A nanobody against a Geotalea response receiver

The surface this nanobody covers is made of one helix face, a neighbouring loop and the start of a second helix, and it mixes nonpolar side chains with a few polar ones. The target is a response receiver from Geotalea, and the sequence shown may be one domain of the protein.

Target: MASAKNEKKARILIAEDDPMASNLLQNMLDLIGFDTDVAQTGAEAVKMWEQGEYDLITMDVQMPRMDGLTATRIIREKEKATGGHIPIVAMSAHTFSEDEEKGYAAGMDAYLTKPLDLEHGLATIKALIEC

Starting nanobody: QVQLVESGGGLAQAGGSLRLSCAASGRISSLLLMAWFRQPPGKEREFVAAGFVRGDNTYYADSVKGRFTISRDNAKNTVYLQMNSLKPEDTAVYYCAATSRLQVEEPRYYQYWGQGTQVTVSS

Modelled complex:
């Protein structure tokens, strides 16, 4: 048996079209013990989620071609057929209540403002992964 | 409460080198990034370089890439900026900054700032 401390690393799918932003988030999450993969569009995020095993998605709301709200709706629709509910955390530069409400209506579980605050961001991610 | 104190500025000749230091004290465990910004005469403050306070990830403005190196001495809680192949356009007040926010280049997201140190590069 592995030690009590050696639990399987949680794997996070980062949906973010800006390579600098995704690399930065990946570096931060790697340092604190998460495995990560990057999707550059909403469509890629849906595909990767279908094909892989992820514990959480950080979903940038604003992406070209397929945005984060659309990608979230697609995932939630597919989950009706397959079961499960992957935690999805919205990432947005805007925090107006209307924008946040759209995120939750699309099926997101939490809403974080960019740039991510280390303490608040990690607490949110860990809480959703741990249930 | 993080305090940042820069040192190492001064006068250099074009092609020369300087090394800036930034000593951090206080609640540094809350920090994610430490960075150098500069304000050239008559211009806005601009990003120079940043690094995560843990690990080896570093970021550079295009104008300094290959000439400047950011590094960290964790035992001293000190970040350095090694500036080589200096140019007159590098003349600026250099600021050390730190943040808990995941943003590298925008000064408005840096929570803590030093007082600045003048670097002057003569032609």
């Amino acid at each position: 048996m592995a030690s009590a401390k050696n639990e399987k690393k949680a794997r996070i799918l980062i949906a973010e079209d800006d390579p600098m932003a995704s690399n930065l988030l990946q570096n931060m999450l790697d340092l604190i013990g998460f495995d990560t993969d990057v999707a550059q569009t909403g469509a890629e995020a849906v595909k990767m989620w279908e094909q892989g095993e992820y514990d959480l998605i950080t979903m940038d709301v604003q992406m070209p071609r397929m945005d984060g709200l659309t990608a979230t709706r697609i995932i939630r629709e597919k989950e009706k057929a397959t079961g499960g509910h992957i935690p999805i955390v919205a990432m947005s530069a805007h925090t107006f209540s209307e924008d946040e409400e759209k995120g939750y209506a699309a099926g997101m579980d939490a809403y974080l403002t960019k740039p991510l605050d280390l303490e608040h961001g990690l607490a949110t991610i860990k809480a959703l992964i741990e249930c | 409460q993080v305090q940042l104190v820069e040192s190492g500025g001064g006068l250099a000749q074009a092609g020369g080198s300087l090394r800036l230091s930034c000593a951090a004290s206080g609640r540094i465990s809350s920090l994610l990034l430490m960075a150098w910004f500069r304000q050239p005469p008559g211009k806005e403050r601009e990003f120079v370089a940043a690094g995560f306070v843990r690990g080896d990830n570093t970021y550079y403005a295009d104008s300094v890439k290959g000439r400047f190196t950011i590094s960290r001495d964790n035992a001293k809680n000190t970040v350095y900026l090694q500036m080589n192949s200096l140019k007159p356009e590098d003349t600026a007040v250099y600021y050390c900054a730190a943040t808990s926010r995941l943003q590298v280049e925008e000064p408005r997201y840096y929570q803590y700032w030093g007082q600045g140190t003048q670097v002057t590069v003569s032609s």

Structures and outcomes alike are computed rather than measured, with each swap's effect inferred from how a model scores the interface. Numbering runs sequentially along each chain and follows no antibody scheme.

At the start, the nanobody's CDR2 lies against the target helix that carries L24, N27, M28 and L31. CDR3 reaches from that helix to the target's P115 to L118 stretch, and CDR1 contributes L32. Every swap is in the nanobody, and each mutant is made from, and compared with, the best design so far.

The first mutant, Y109->L in CDR3, is predicted to bind much worse. Y109 rests against the target's P115, and with leucine there the model finds no convincing placement for the nanobody. Proline stacks well on flat aromatic faces, which suggests that leucine, though hydrophobic, offers the wrong shape.

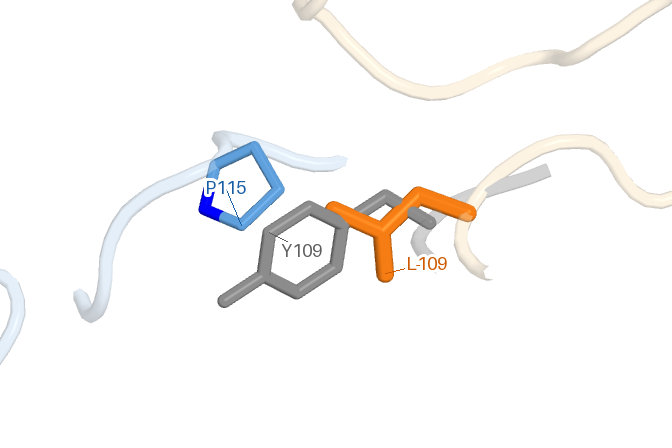
Y109->L beside target P115, with the old side chain gray, the new one orange and target residues blue, as in all the close-ups. Each close-up shows one of several predicted models, with close polar atoms joined by dashes; the text goes by what most predictions agree on, which may be fewer bonds.

N57->H + R101->W + Y109->M underperforms in silico. In CDR2, H57 keeps the contact with the target's N27 and adds a hydrogen bond to it. In CDR3, W101 still lies against the target's P115 and D117, but hydrogen-bonds to D117 where arginine bonded to the P115 backbone. M109 still touches P115, while the nanobody's Q103 no longer does. A looser hold on the proline may be the cost, though no single swap can be blamed.

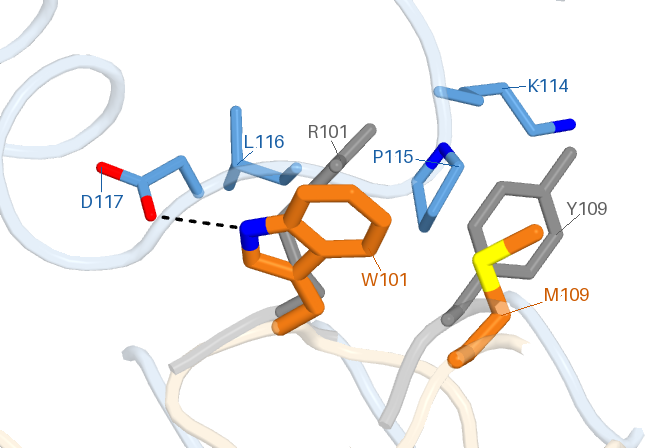
R101->W and Y109->M with target K114, P115, L116 and D117.

With G55->L in CDR2, the nanobody is expected to be a far weaker binder. G55 only grazes the target's L31, and the mutant has no reliable docked structure. There may be no room for a side chain here, or the loop may need a backbone conformation that glycine adopts most easily.

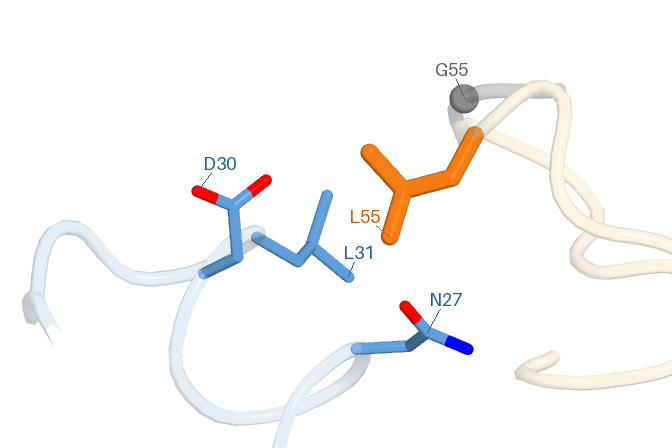
G55->L near target N27, D30 and L31.

F52->E, also in CDR2, is greatly inferior by the score. F52 spreads across the target's L24, N27, M28 and L31, and without it the modelled complex becomes uncertain. Glutamate both removes the ring and puts a charge against a mostly nonpolar surface, where shedding water is probably costly.

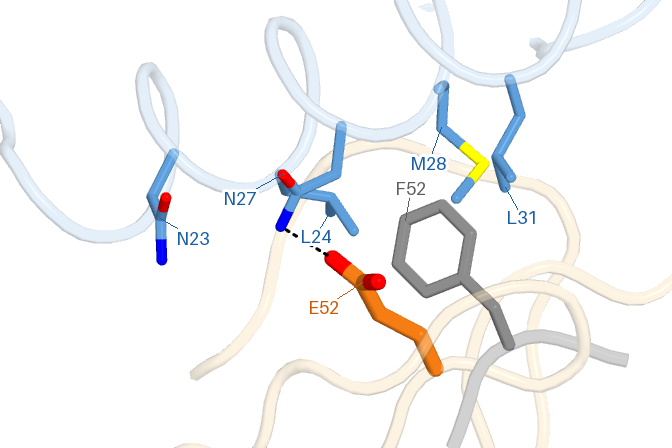
F52->E facing target N23, L24, N27, M28 and L31.

L32->I in CDR1 is predicted to bind much worse. L32 bridges the target's M28 and L118, one from each helix, and the isoleucine version does not dock with confidence. The two side chains are isomers, so shape is the likely issue: isoleucine branches next to the backbone, which may disturb the loop or the fit.

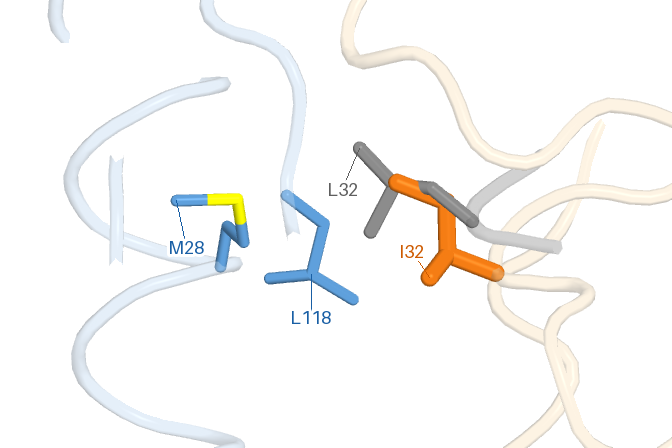
L32->I with target M28 and L118.

The CDR3 mutant L102->Y underperforms heavily in silico. L102 nestles among the target's L24, L25, M28 and L116, and its backbone hydrogen-bonds to that of L116. Tyrosine yields no dependable complex. One plausible reason is that its hydroxyl would end up in a hydrophobic pocket with no partner.

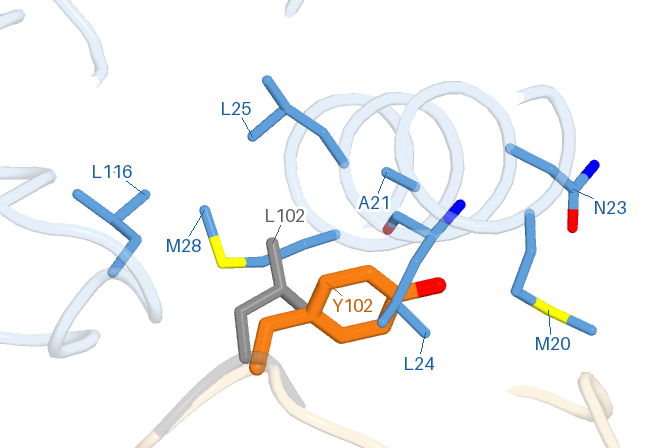
L102->Y laid onto the earlier design's pose, with target M20, A21, N23, L24, L25, M28 and L116.

For V104->T in CDR3, the expectation is a much weaker binder. V104 leans on the target's L24, and the threonine mutant cannot be placed reliably. Threonine has nearly the shape of valine with a hydroxyl in place of one methyl, so added polarity against a leucine is the probable cause.

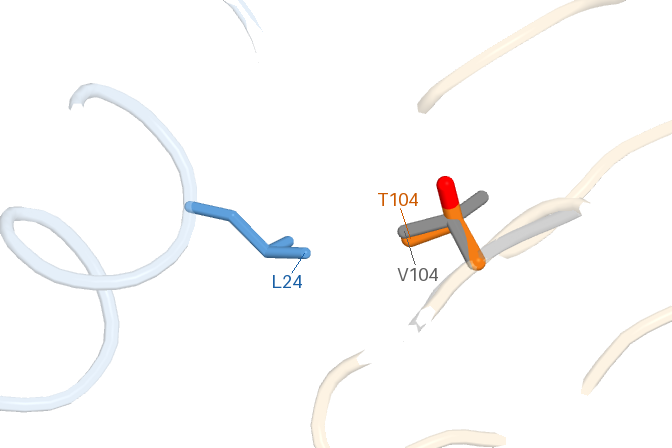
V104->T laid onto the earlier design's pose, next to target L24.

L32->I + N57->I + R101->S is far inferior by the score, and no trustworthy structure emerges. The original residues touch the target at M28 and L118, at N27, and at P115 and D117, respectively. Since L32->I alone has a similar effect, this says little about the other two swaps.

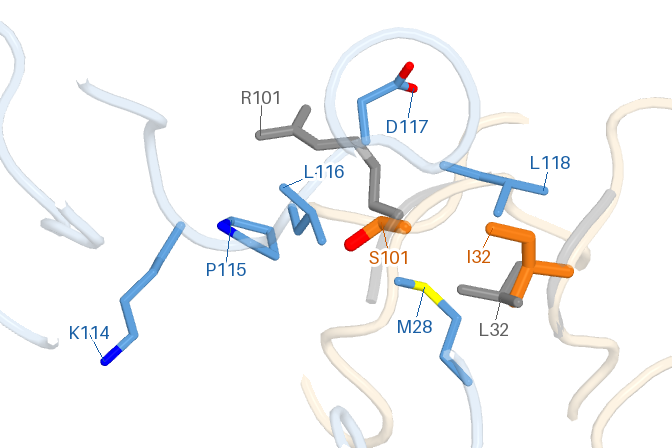
R101->S and L32->I laid onto the earlier design's pose, with target M28, K114, P115, L116, D117 and L118.

Y109->W is predicted to bind much better. Tryptophan lies against the target's P115 just as tyrosine does, so the gain does not come from a new partner at this position. Its broader ring system probably covers the proline more fully, which also fits the poor showing of leucine. This mutant becomes the best design so far, and W109 is carried forward.

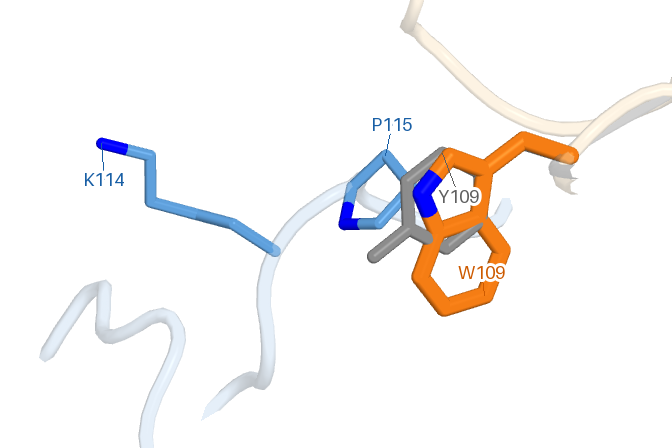
Y109->W with target K114 and P115.

N57->I, made alone on the W109 design, underperforms badly in silico. In that design N57 both touches and hydrogen-bonds to the target's N27. Isoleucine cannot make that bond, and the model no longer settles on a binding position. The lost bond may contribute, but there is no reliable structure to confirm it.

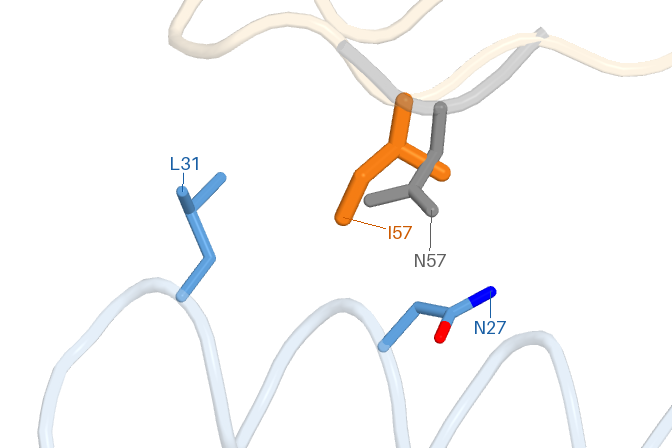
N57->I beside target N27 and L31.

L32->W is expected to be a weaker binder. Tryptophan keeps both of leucine's partners on the target, M28 and L118, but the hydrogen bond from the nanobody's N57 to the target's N27 disappears. The extra bulk may shift the nanobody a little. As with isoleucine, being hydrophobic does not seem enough to match leucine's fit.

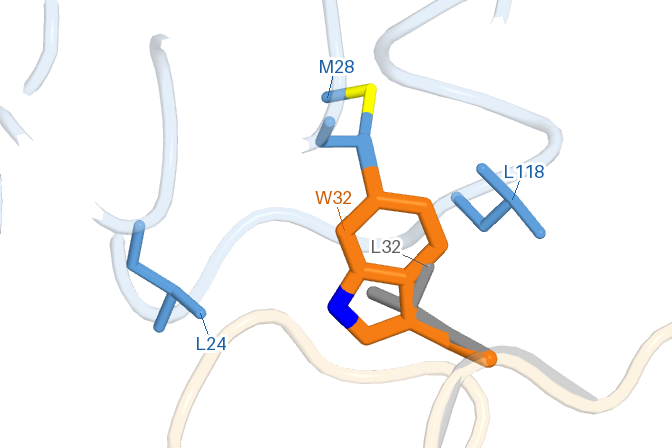
L32->W with target L24, M28 and L118.

N57->I + Q103->S + V104->L is superior by the score. I57 stays against the target's N27 without the hydrogen bond, and S103 touches the target's P115 as glutamine does. Position 104 changes partner, from the target's L24 to M20, a suitably nonpolar neighbour for the longer leucine. N57->I fares very poorly alone, so its effect evidently depends on the CDR3 swaps, and the bond to N27 cannot be indispensable. The contacts do not explain this dependence, and no one swap earns the credit. All three are carried forward with W109.

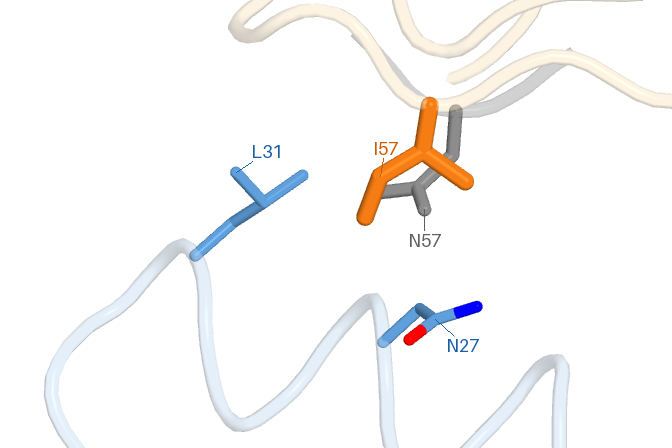
N57->I, one of the three swaps, with target N27 and L31.

L102->F outperforms that design in silico. Phenylalanine retains the contacts with the target's L24, L25, M28 and L116, along with the backbone hydrogen bond to L116, and also reaches D117 and L118. It appears to fill the pocket more completely. The contrast with tyrosine points to the hydroxyl, rather than the ring, as the earlier problem, although the two are tested in different backgrounds. F102 joins the best design so far.

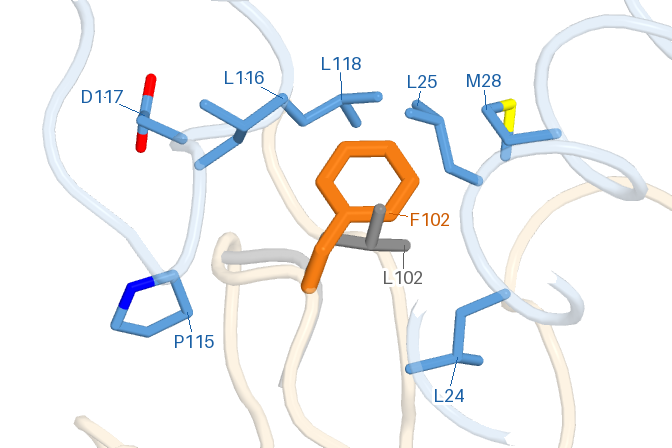
L102->F among target L24, L25, M28, P115, L116, D117 and L118.

G55->Y is predicted to bind far worse. Where glycine just brushes the target's L31, tyrosine leaves the complex without a credible arrangement. An aliphatic and an aromatic side chain give the same result here, consistent with tight space or a backbone that needs glycine.

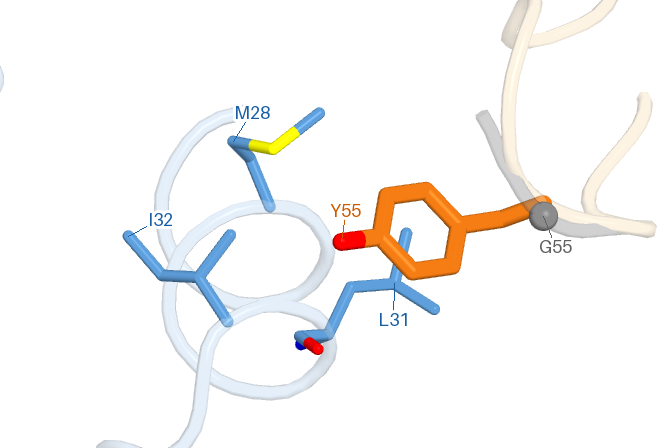
G55->Y laid onto the earlier design's pose, near target M28, L31 and I32.

W109->S is much inferior by the score. Serine is small and polar, with little surface to replace the ring on the target's P115, and the docking becomes unreliable. The order at this position, tryptophan above tyrosine with leucine and serine both poor, supports the idea of aromatic stacking.

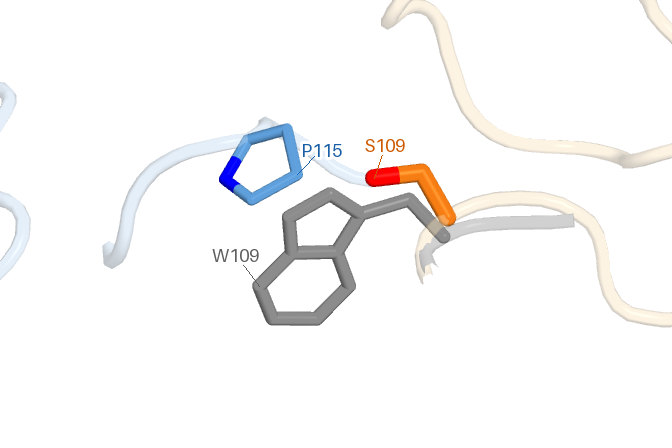
W109->S laid onto the earlier design's pose, beside target P115.

L32->V + S100->F + R101->N is expected to be a much weaker binder, with no confidently modelled complex. Valine shortens the side chain that spans the target's M28 and L118. In CDR3, S100 hydrogen-bonds to the target's D117 and pairs backbone to backbone with L118, and phenylalanine has no hydroxyl to offer the aspartate. Asparagine may be too short to repeat R101's bond to the target's P115 backbone. Any of these could account for the drop.

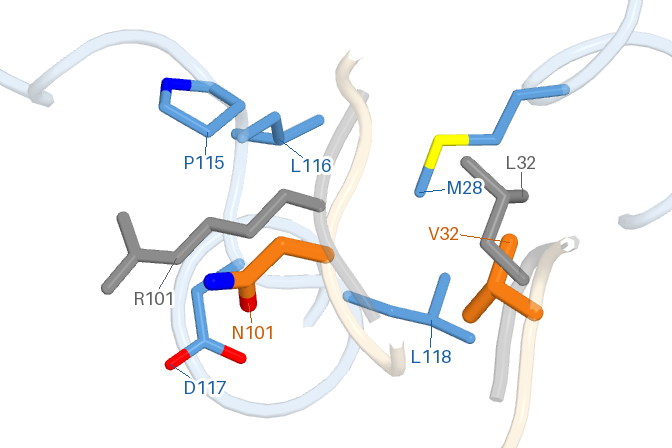
R101->N and L32->V with target M28, P115, L116, D117 and L118.

The best design overall carries N57->I + L102->F + Q103->S + V104->L + Y109->W. It is predicted to bind far better than the starting nanobody, and its interface is modelled with confidence.

Final nanobody: QVQLVESGGGLAQAGGSLRLSCAASGRISSLLLMAWFRQPPGKEREFVAAGFVRGDITYYADSVKGRFTISRDNAKNTVYLQMNSLKPEDTAVYYCAATSRFSLEEPRWYQYWGQGTQVTVSS

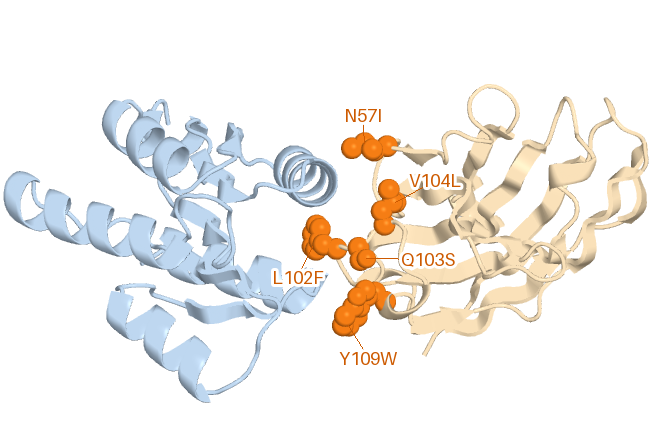
The final complex, with the target pale blue, the nanobody pale orange and the side chains that differ from the start as orange spheres.

For this target, the predictions favor well-fitted nonpolar side chains on the helix face and a broad aromatic ring on the proline. That means the nanobody's F102 in the pocket lined by the target's L24, L25, M28 and L116, its F52 across L24, N27, M28 and L31, and its W109 on P115. Nanobody position 32 does best as leucine, spanning the target's M28 and L118. Position 104 favors a nonpolar residue, and L104 on the target's M20 is supported as a set with I57 and S103.

The best design also keeps hydrogen bonds from the nanobody's Y59 to the target's N23 and N27, from S100 to D117 and from R101 to the P115 backbone, while the backbones of S100 and F102 pair with L118 and L116. None of these is tested in isolation. On the nanobody, the predictions argue against a charge at 52, a hydroxyl at 102 or 104, a bulky replacement for G55, isoleucine or tryptophan at 32, losing the ring at 109, and introducing I57 without its accompanying swaps.